# Case Study: A Nanobody Against an ABM Domain-Containing Protein

The target is an ABM domain-containing protein from Pseudomonadota, and the binder is a nanobody. Residues are numbered sequentially along each chain.

Target sequence: MAVTEIVRLRPAEGVDEETFLAASEVFEQDYVRHRQGFIRRTLLRGDDGDWAVIVDWATITDAEASMAAFPTDAASAPFKAVLDPATFEMKRYVVERIFEPS

Starting nanobody: QVQLQESGGGLVQPGGSLRLSCAASGTILSDFGMGWYRQAPGKERELVASISSGNPPKYAESVEGRFTISRDNVKNTLYLQMNSLKPEDTAMYYCRDFFYNSWGQGTQVTVSS

In silico complex, binder last:
Amino acid sequence: MAVTEIVRLRPAEGVDEETFLAASEVFEQDYVRHRQGFIRRTLLRGDDGDWAVIVDWATITDAEASMAAFPTDAASAPFKAVLDPATFEMKRYVVERIFEPS
Amino acid sequence: QVQLQESGGGLVQPGGSLRLSCAASGTILSDFGMGWYRQAPGKERELVASISSGNPPKYAESVEGRFTISRDNVKNTLYLQMNSLKPEDTAMYYCRDFFYNSWGQGTQVTVSS
Repeated sequence: MAVTEIVRLRPAEGVDEETFLAASEVFEQDYVRHRQGFIRRTLLRGDDGDWAVIVDWATITDAEASMAAFPTDAASAPFKAVLDPATFEMKRYVVERIFEPS
Repeated sequence: QVQLQESGGGLVQPGGSLRLSCAASGTILSDFGMGWYRQAPGKERELVASISSGNPPKYAESVEGRFTISRDNVKNTLYLQMNSLKPEDTAMYYCRDFFYNSWGQGTQVTVSS
């Protein structure tokens, strides 16, 4: 079964929206899209400076490998620099059903 | 997974100093970020200091200038140096790893005459 990670986070103090978006796009291009089992990443903006990221993976092993590599991989550094790490929260879910338009 | 264990708490008089330690096991501390929190009786848990790669340490206003957070990557340990302690600093102190959202069991600090 595929898994979905839901991450909530805030940009670091003083980081504007354009800077945060740019770093998130570089992170997707340099790290996320190259990870084994990566399916899709969705970046969501909330109203009060909260952001969320939804990442879909083919397997839990793929998601776990990406999580384990993230803290030390050089490609993650620009994104780590623009987020407030104390606000970072991730939960992982097994995908039970997907419903798509016909 | 990371397991965290605090130590170094105790009873101290106002104006005294303590150094708290947070030893990590199960994995190497990441440079993503860690912090010290405290919870006084009847209050919510609050972040008092945090440290992450590429950023200066951050402190709650109530402790700035008196507390210093640091980490030793060789010993895999996070520290909180607490100087000029006040009765208001009395609390259970916890360390937290931000990436894994892991907490220690806490160490009690009591500042009283």

The structures and binding effects described here were all computed by structure-based prediction; none was measured.

## 1. F98E

The first replacement, F98E in the binder's CDR3, is predicted to impair binding severely, so the starting design remained the incumbent. F98 had lain against the target's P85 and A86, two small nonpolar residues on a helix. With E98 the model could not settle on a reliable placement of the binder. A likely reason is that a charged carboxylate is a poor substitute for an aromatic ring on a nonpolar patch.

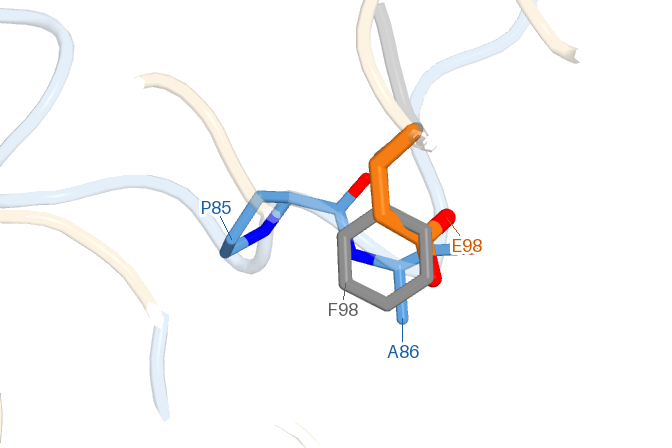
Close-up of F98E laid onto the earlier design's pose, with the old side chain gray, the new one orange, and the target's P85 and A86 blue. Dashes in these pictures mark polar contacts in a single prediction; the text goes by what most predictions agree on, which may be fewer bonds.

## 2. S52R

S52R, in CDR2, was strongly disfavored by the calculation, and the incumbent stood. S52 had only grazed the target's P85. R52 reached further, lying against the target's K80 and hydrogen-bonding to that residue's backbone, while the binder's R96 added a hydrogen bond to the backbone of F88. More contacts thus came with a much poorer prediction. One possible cost is the placing of a positive arginine beside a positive lysine.

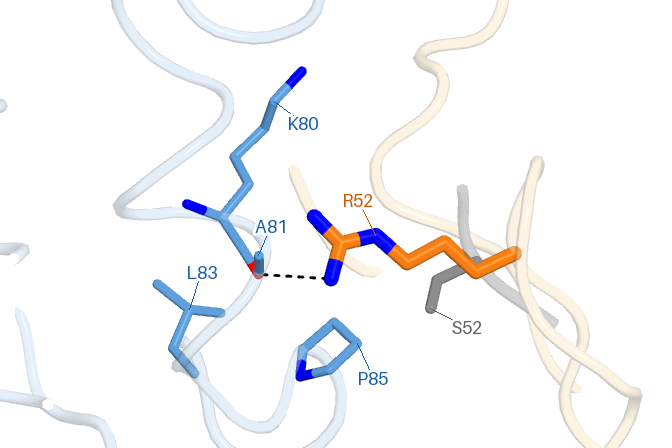
Close-up of S52R with the target's K80, A81, L83 and P85.

## 3. N55R, F98N and Y100R

This step combined N55R in CDR2 with F98N and Y100R in CDR3. The trio is predicted to bind far more weakly, and it was not carried forward. N55 had made no lasting contact, F98 had covered P85 and A86, and Y100 had rested on the target's M67. No dependable pose emerged for the new side chains. Two aromatic contacts with nonpolar target residues were replaced by polar or charged groups, which probably hurt, but the step cannot divide the blame.

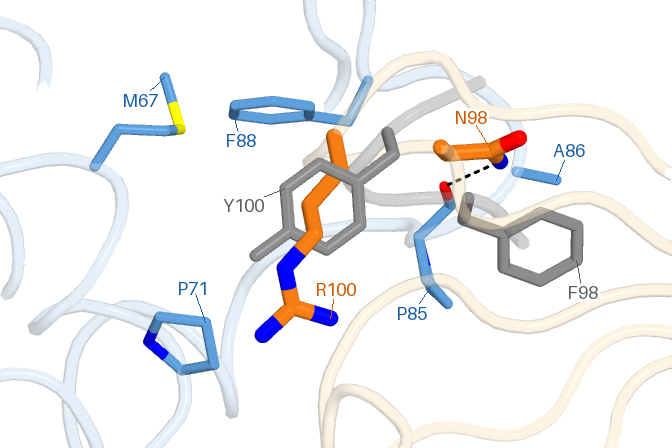
Close-up of F98N and Y100R with the target's M67, P71, P85, A86 and F88.

## 4. F32P, R96Y and F98L

F32P in CDR1 was joined by R96Y and F98L in CDR3. Again the calculation put the variant far below the incumbent, which was kept. F32 had been the broadest contact, touching the target's F70, K80, L83, P85 and F88; R96 had hydrogen-bonded to the backbone of A86; F98 had covered P85 and A86. The variant had no trustworthy pose. Losing the large ring at position 32 may have mattered, though three simultaneous changes leave each one's share unknown.

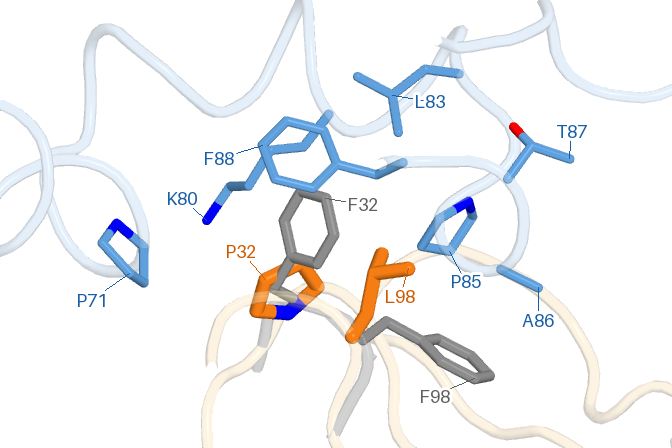
Close-up of F32P and F98L laid onto the earlier design's pose, with the target's P71, K80, L83, P85, A86, T87 and F88.

## 5. F32S

Here F32 alone was changed, to serine, and predicted binding fell sharply; the incumbent was retained. S32 merely brushed the target's P71, leaving the five residues that F32 had touched. The salt bridge from the binder's D31 to the target's K80 also disappeared, as did R96's hydrogen bond to A86. A new salt bridge between the binder's K58 and the target's D84 did not make up for this. The simplest inference is that serine is too small and too polar to replace the phenyl ring.

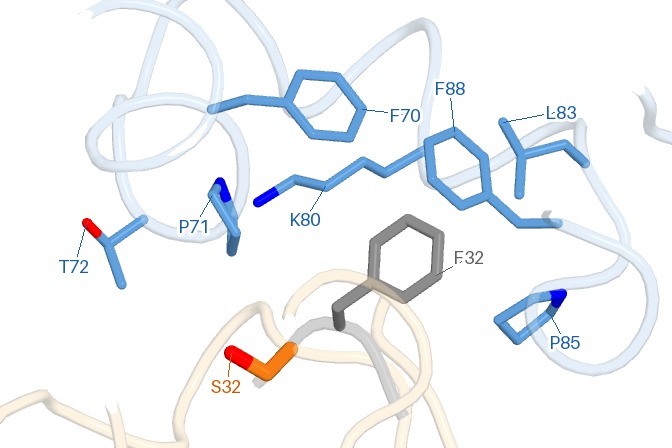
Close-up of F32S with the target's F70, P71, T72, K80, L83, P85 and F88.

## 6. F99W

F99W, in CDR3, is predicted to improve binding, and it became the new incumbent. F99 had sat among the target's M67, F70, P71 and F88. W99 kept all four contacts and added a hydrogen bond to the backbone of M67. R96 gained one to the backbone of F88, while the D31–K80 salt bridge was lost. Tryptophan probably suits this nonpolar site because it is a larger aromatic that can also form a hydrogen bond.

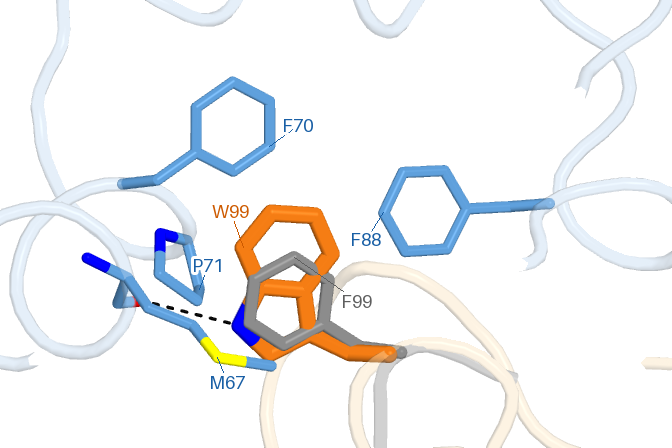
Close-up of F99W with the target's M67, F70, P71 and F88.

## 7. F98N

Tested by itself on the W99 design, F98N is predicted to weaken binding greatly, and the incumbent did not change. F98 still covered the target's P85 and A86; with N98, the binder's placement became unreliable. Asparagine is smaller and polar, so it presumably offers these nonpolar residues too little.

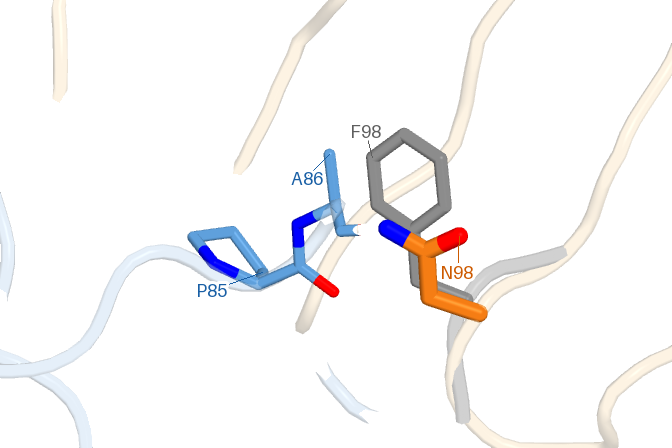
Close-up of F98N laid onto the earlier design's pose, with the target's P85 and A86.

## 8. S30Q, F32M and F98R

Two CDR1 replacements, S30Q and F32M, were made together with F98R in CDR3. The result was strongly disfavored, and the incumbent stayed. Before the change, S30 touched the target's P71, F32 spanned its five residues, and F98 covered P85 and A86. Afterward no pose could be trusted. A positive charge in place of F98 is a plausible problem, but this step does not isolate it.

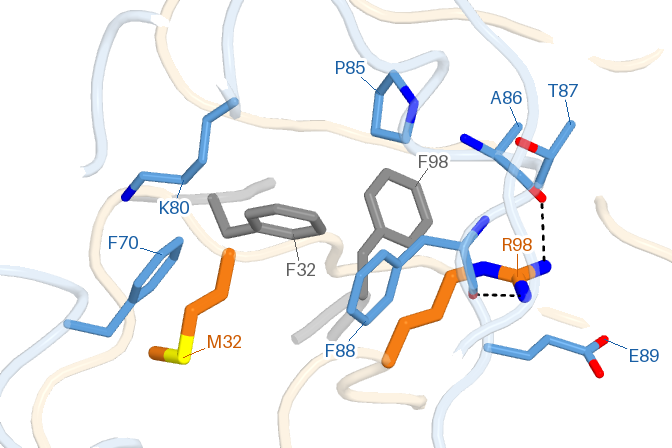
Close-up of F32M and F98R with the target's F70, K80, P85, A86, T87, F88 and E89.

## 9. N55R

N55R alone left predicted binding essentially unchanged, so it was not adopted. N55, in CDR2, had no lasting target contact, whereas R55 hydrogen-bonded to the backbone of the target's A81. That extra bond brought no visible gain; the cost of ordering a long, flexible side chain may have offset it.

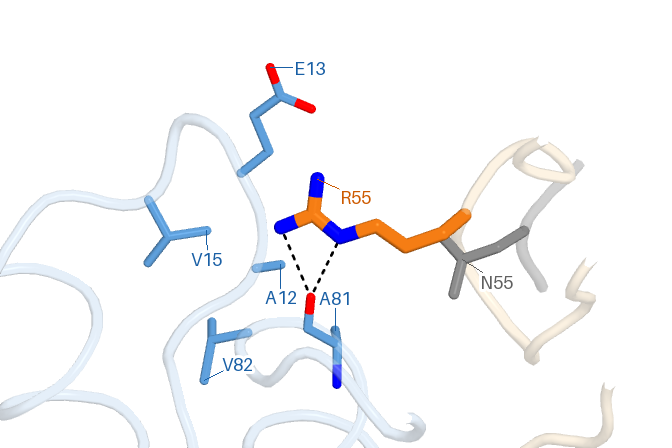
Close-up of N55R with the target's A12, E13, V15, A81 and V82.

## 10. F32M

With F32M as the sole replacement, the calculation favored the incumbent, which was kept. The loss was clear but not drastic. M32 still touched the target's K80, L83, P85 and F88 but no longer reached F70, and the D31–K80 salt bridge returned without rescuing the prediction. Methionine is nonpolar but lacks an aromatic ring, which may explain why it served only in part.

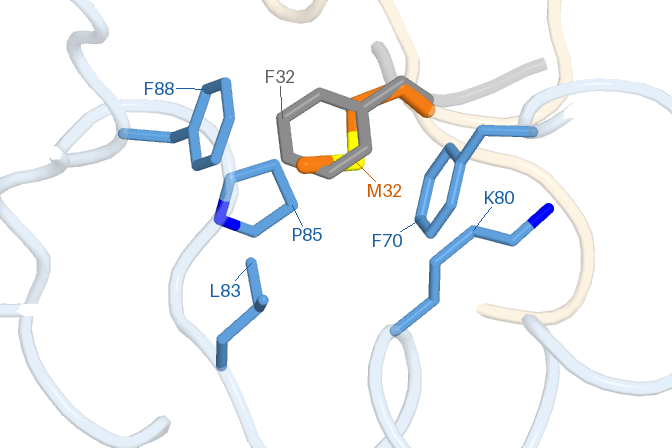
Close-up of F32M with the target's F70, K80, L83, P85 and F88.

## 11. F98K

F98K is predicted to bind much more weakly than the incumbent, which therefore remained in place. K98 left P85 and A86 for the target's F88 and E89, forming a salt bridge with E89 and a hydrogen bond to the backbone of F88. The whole pose shifted: R96 lost both its hydrogen bonds, W99 lost P71, and D31 again paired with K80. The new charge pairing apparently did not repay the loss of nonpolar contact.

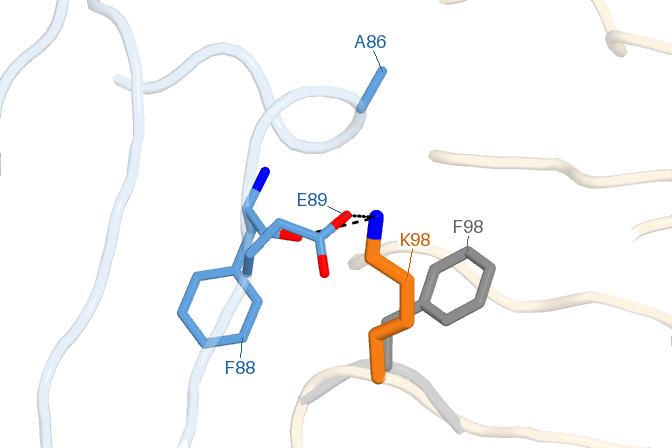
Close-up of F98K, with the old binder laid onto the new pose, and the target's A86, F88 and E89.

## 12. S30T, F32W and F98Y

This step kept position 32 aromatic with F32W and position 98 aromatic with F98Y, alongside S30T. It is predicted to impair binding to a moderate degree, and the incumbent held. All three positions preserved their earlier target contacts, and W32 even added a hydrogen bond to the backbone of P85. R96 lost its bond to F88. The contacts do not clearly explain the decline, and no single replacement can be blamed.

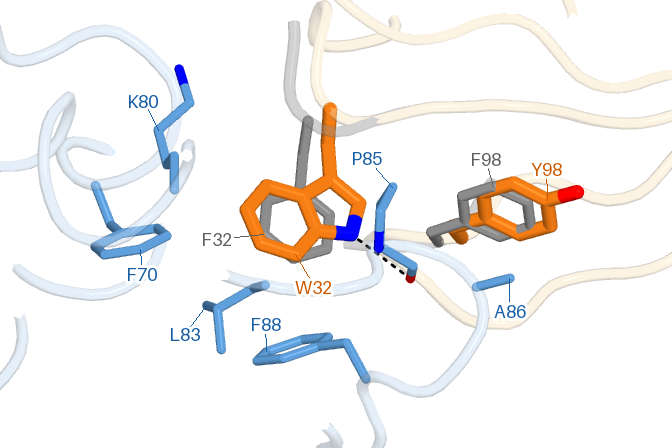
Close-up of F32W and F98Y with the target's F70, K80, L83, P85, A86 and F88.

## 13. G54N, Y100S and N101Q

G54N in CDR2, with Y100S and N101Q in CDR3, is predicted to bind more tightly, and the trio became the new incumbent. N54 now rested on the target's A81, where G54 had made no contact. S100 gave up Y100's contact with M67. Q101, replacing an uninvolved asparagine, lay along F88, E89 and M90 and hydrogen-bonded to the backbone of M90. Both R96 hydrogen bonds vanished. Q101's longer polar side chain may have helped, but the gain belongs to the trio.

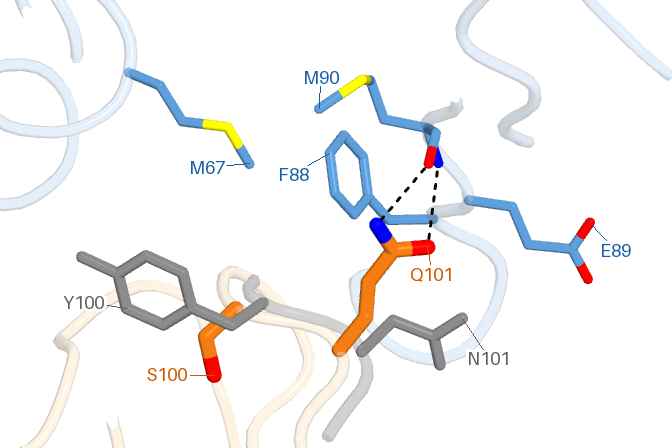
Close-up of Y100S and N101Q with the target's M67, F88, E89 and M90.

## 14. S30D, G33A and N55R

S30D and G33A in CDR1, plus N55R in CDR2, were disfavored by the calculation, and the incumbent was kept. D30 touched nothing, as S30 had by then; A33 newly met the target's P85; R55 lay against A12 and hydrogen-bonded to the backbone of E13. The pose moved, and F32 lost F70, K80 and P85 while W99 gained K80, L83 and P85. Loosening F32's broad nonpolar contact is a reasonable suspect, though its trigger is unclear.

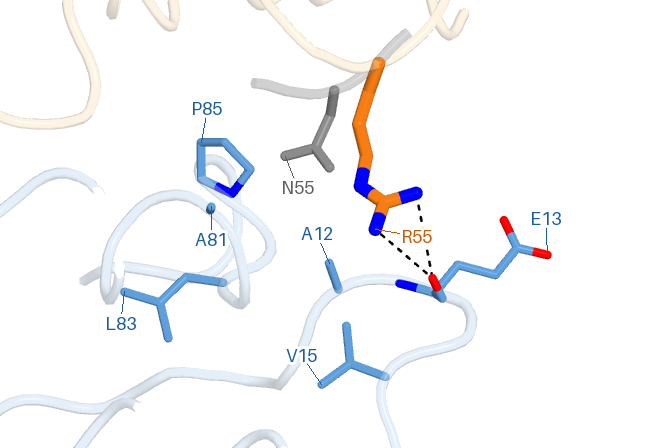
Close-up of N55R with the target's A12, E13, V15, A81, L83 and P85.

## 15. F32Y, S52R and N55Q

F32Y was combined with S52R and N55Q, both in CDR2. Predicted binding was weaker, and the incumbent remained. Y32 retained all five of F32's contacts. R52 hydrogen-bonded to the backbones of the target's K80 and L83 and rested on P85, but N54 lost A81 and Q55 only skimmed it. Since S52R had also fared badly alone, arginine near K80 is again a suspect, not a proven cause.

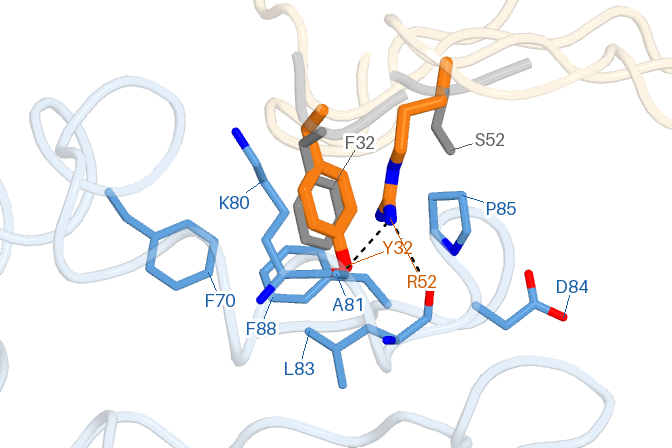
Close-up of F32Y and S52R with the target's F70, K80, A81, L83, D84, P85 and F88.

## 16. L29A, S30D and N55R

L29A and S30D in CDR1, together with N55R, produced no meaningful predicted change, and the incumbent was not replaced. A29 touched the target's P71, D30 remained without contact, and R55 hydrogen-bonded to the backbones of K80 and L83 while lying against P85. Against this, F32 lost F70 and N54 lost A81. These gains and losses may simply have balanced.

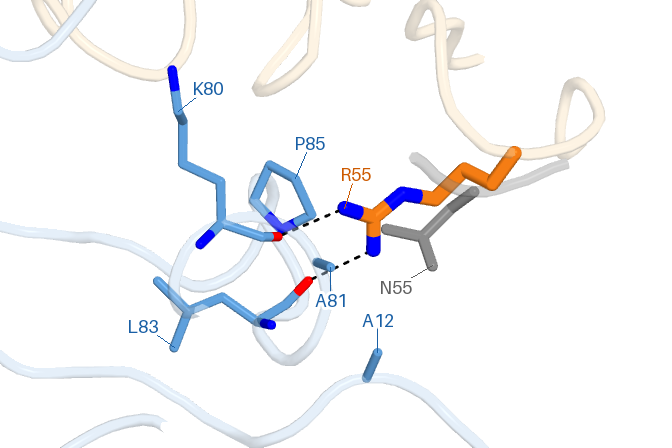
Close-up of N55R with the target's A12, K80, A81, L83 and P85.

## 17. D31M, N54Q and F98N

D31M, N54Q and F98N spanned all three binding loops. The combination is predicted to impair binding badly, and the incumbent stood. D31 had only grazed P71 and K80, N54 had rested on A81, and F98 had covered P85 and A86; the variant gave no reliable pose. F98N alone had done the same, so the loss of that ring probably suffices, leaving the other two replacements unjudged.

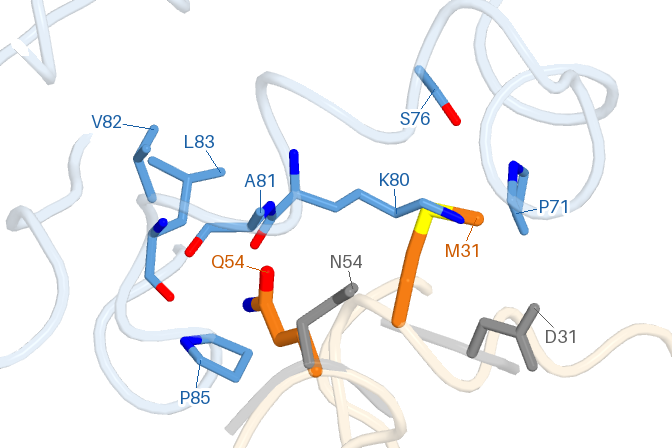
Close-up of D31M and N54Q laid onto the earlier design's pose, with the target's P71, S76, K80, A81, V82, L83 and P85.

## The Best Design

The best predicted design was the incumbent from step 13, carrying F99W, G54N, Y100S and N101Q.

Final nanobody: QVQLQESGGGLVQPGGSLRLSCAASGTILSDFGMGWYRQAPGKERELVASISSNNPPKYAESVEGRFTISRDNVKNTLYLQMNSLKPEDTAMYYCRDFWSQSWGQGTQVTVSS

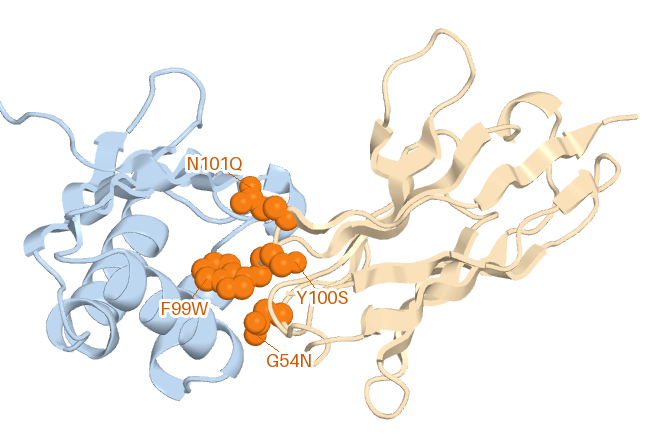
The whole final complex, with the target pale blue, the binder pale orange, and the side chains that differ from the start shown as orange spheres.

## What This Target Wants from a Binder

The predictions favor an aromatic core against the target's nonpolar surface. Position 98 needs a large nonpolar ring over P85 and A86: glutamate, asparagine and lysine each failed alone, even when lysine found a salt bridge. Tyrosine kept the contacts, but only in a weaker trio. Position 32 favors phenylalanine; serine was far worse and methionine worse, while tryptophan and tyrosine were tried only in mixed steps that lost ground. At position 99, tryptophan outdid phenylalanine in a direct comparison.

Around this core, N54 and Q101 offer polar side chains that reach A81 and the F88–M90 stretch. They arrived together with S100, so their separate worth is unknown. Arginine at 52 is best avoided, whereas arginine at 55 was neutral alone. Extra hydrogen bonds or salt bridges did not reliably improve the prediction, least of all when they cost aromatic contact.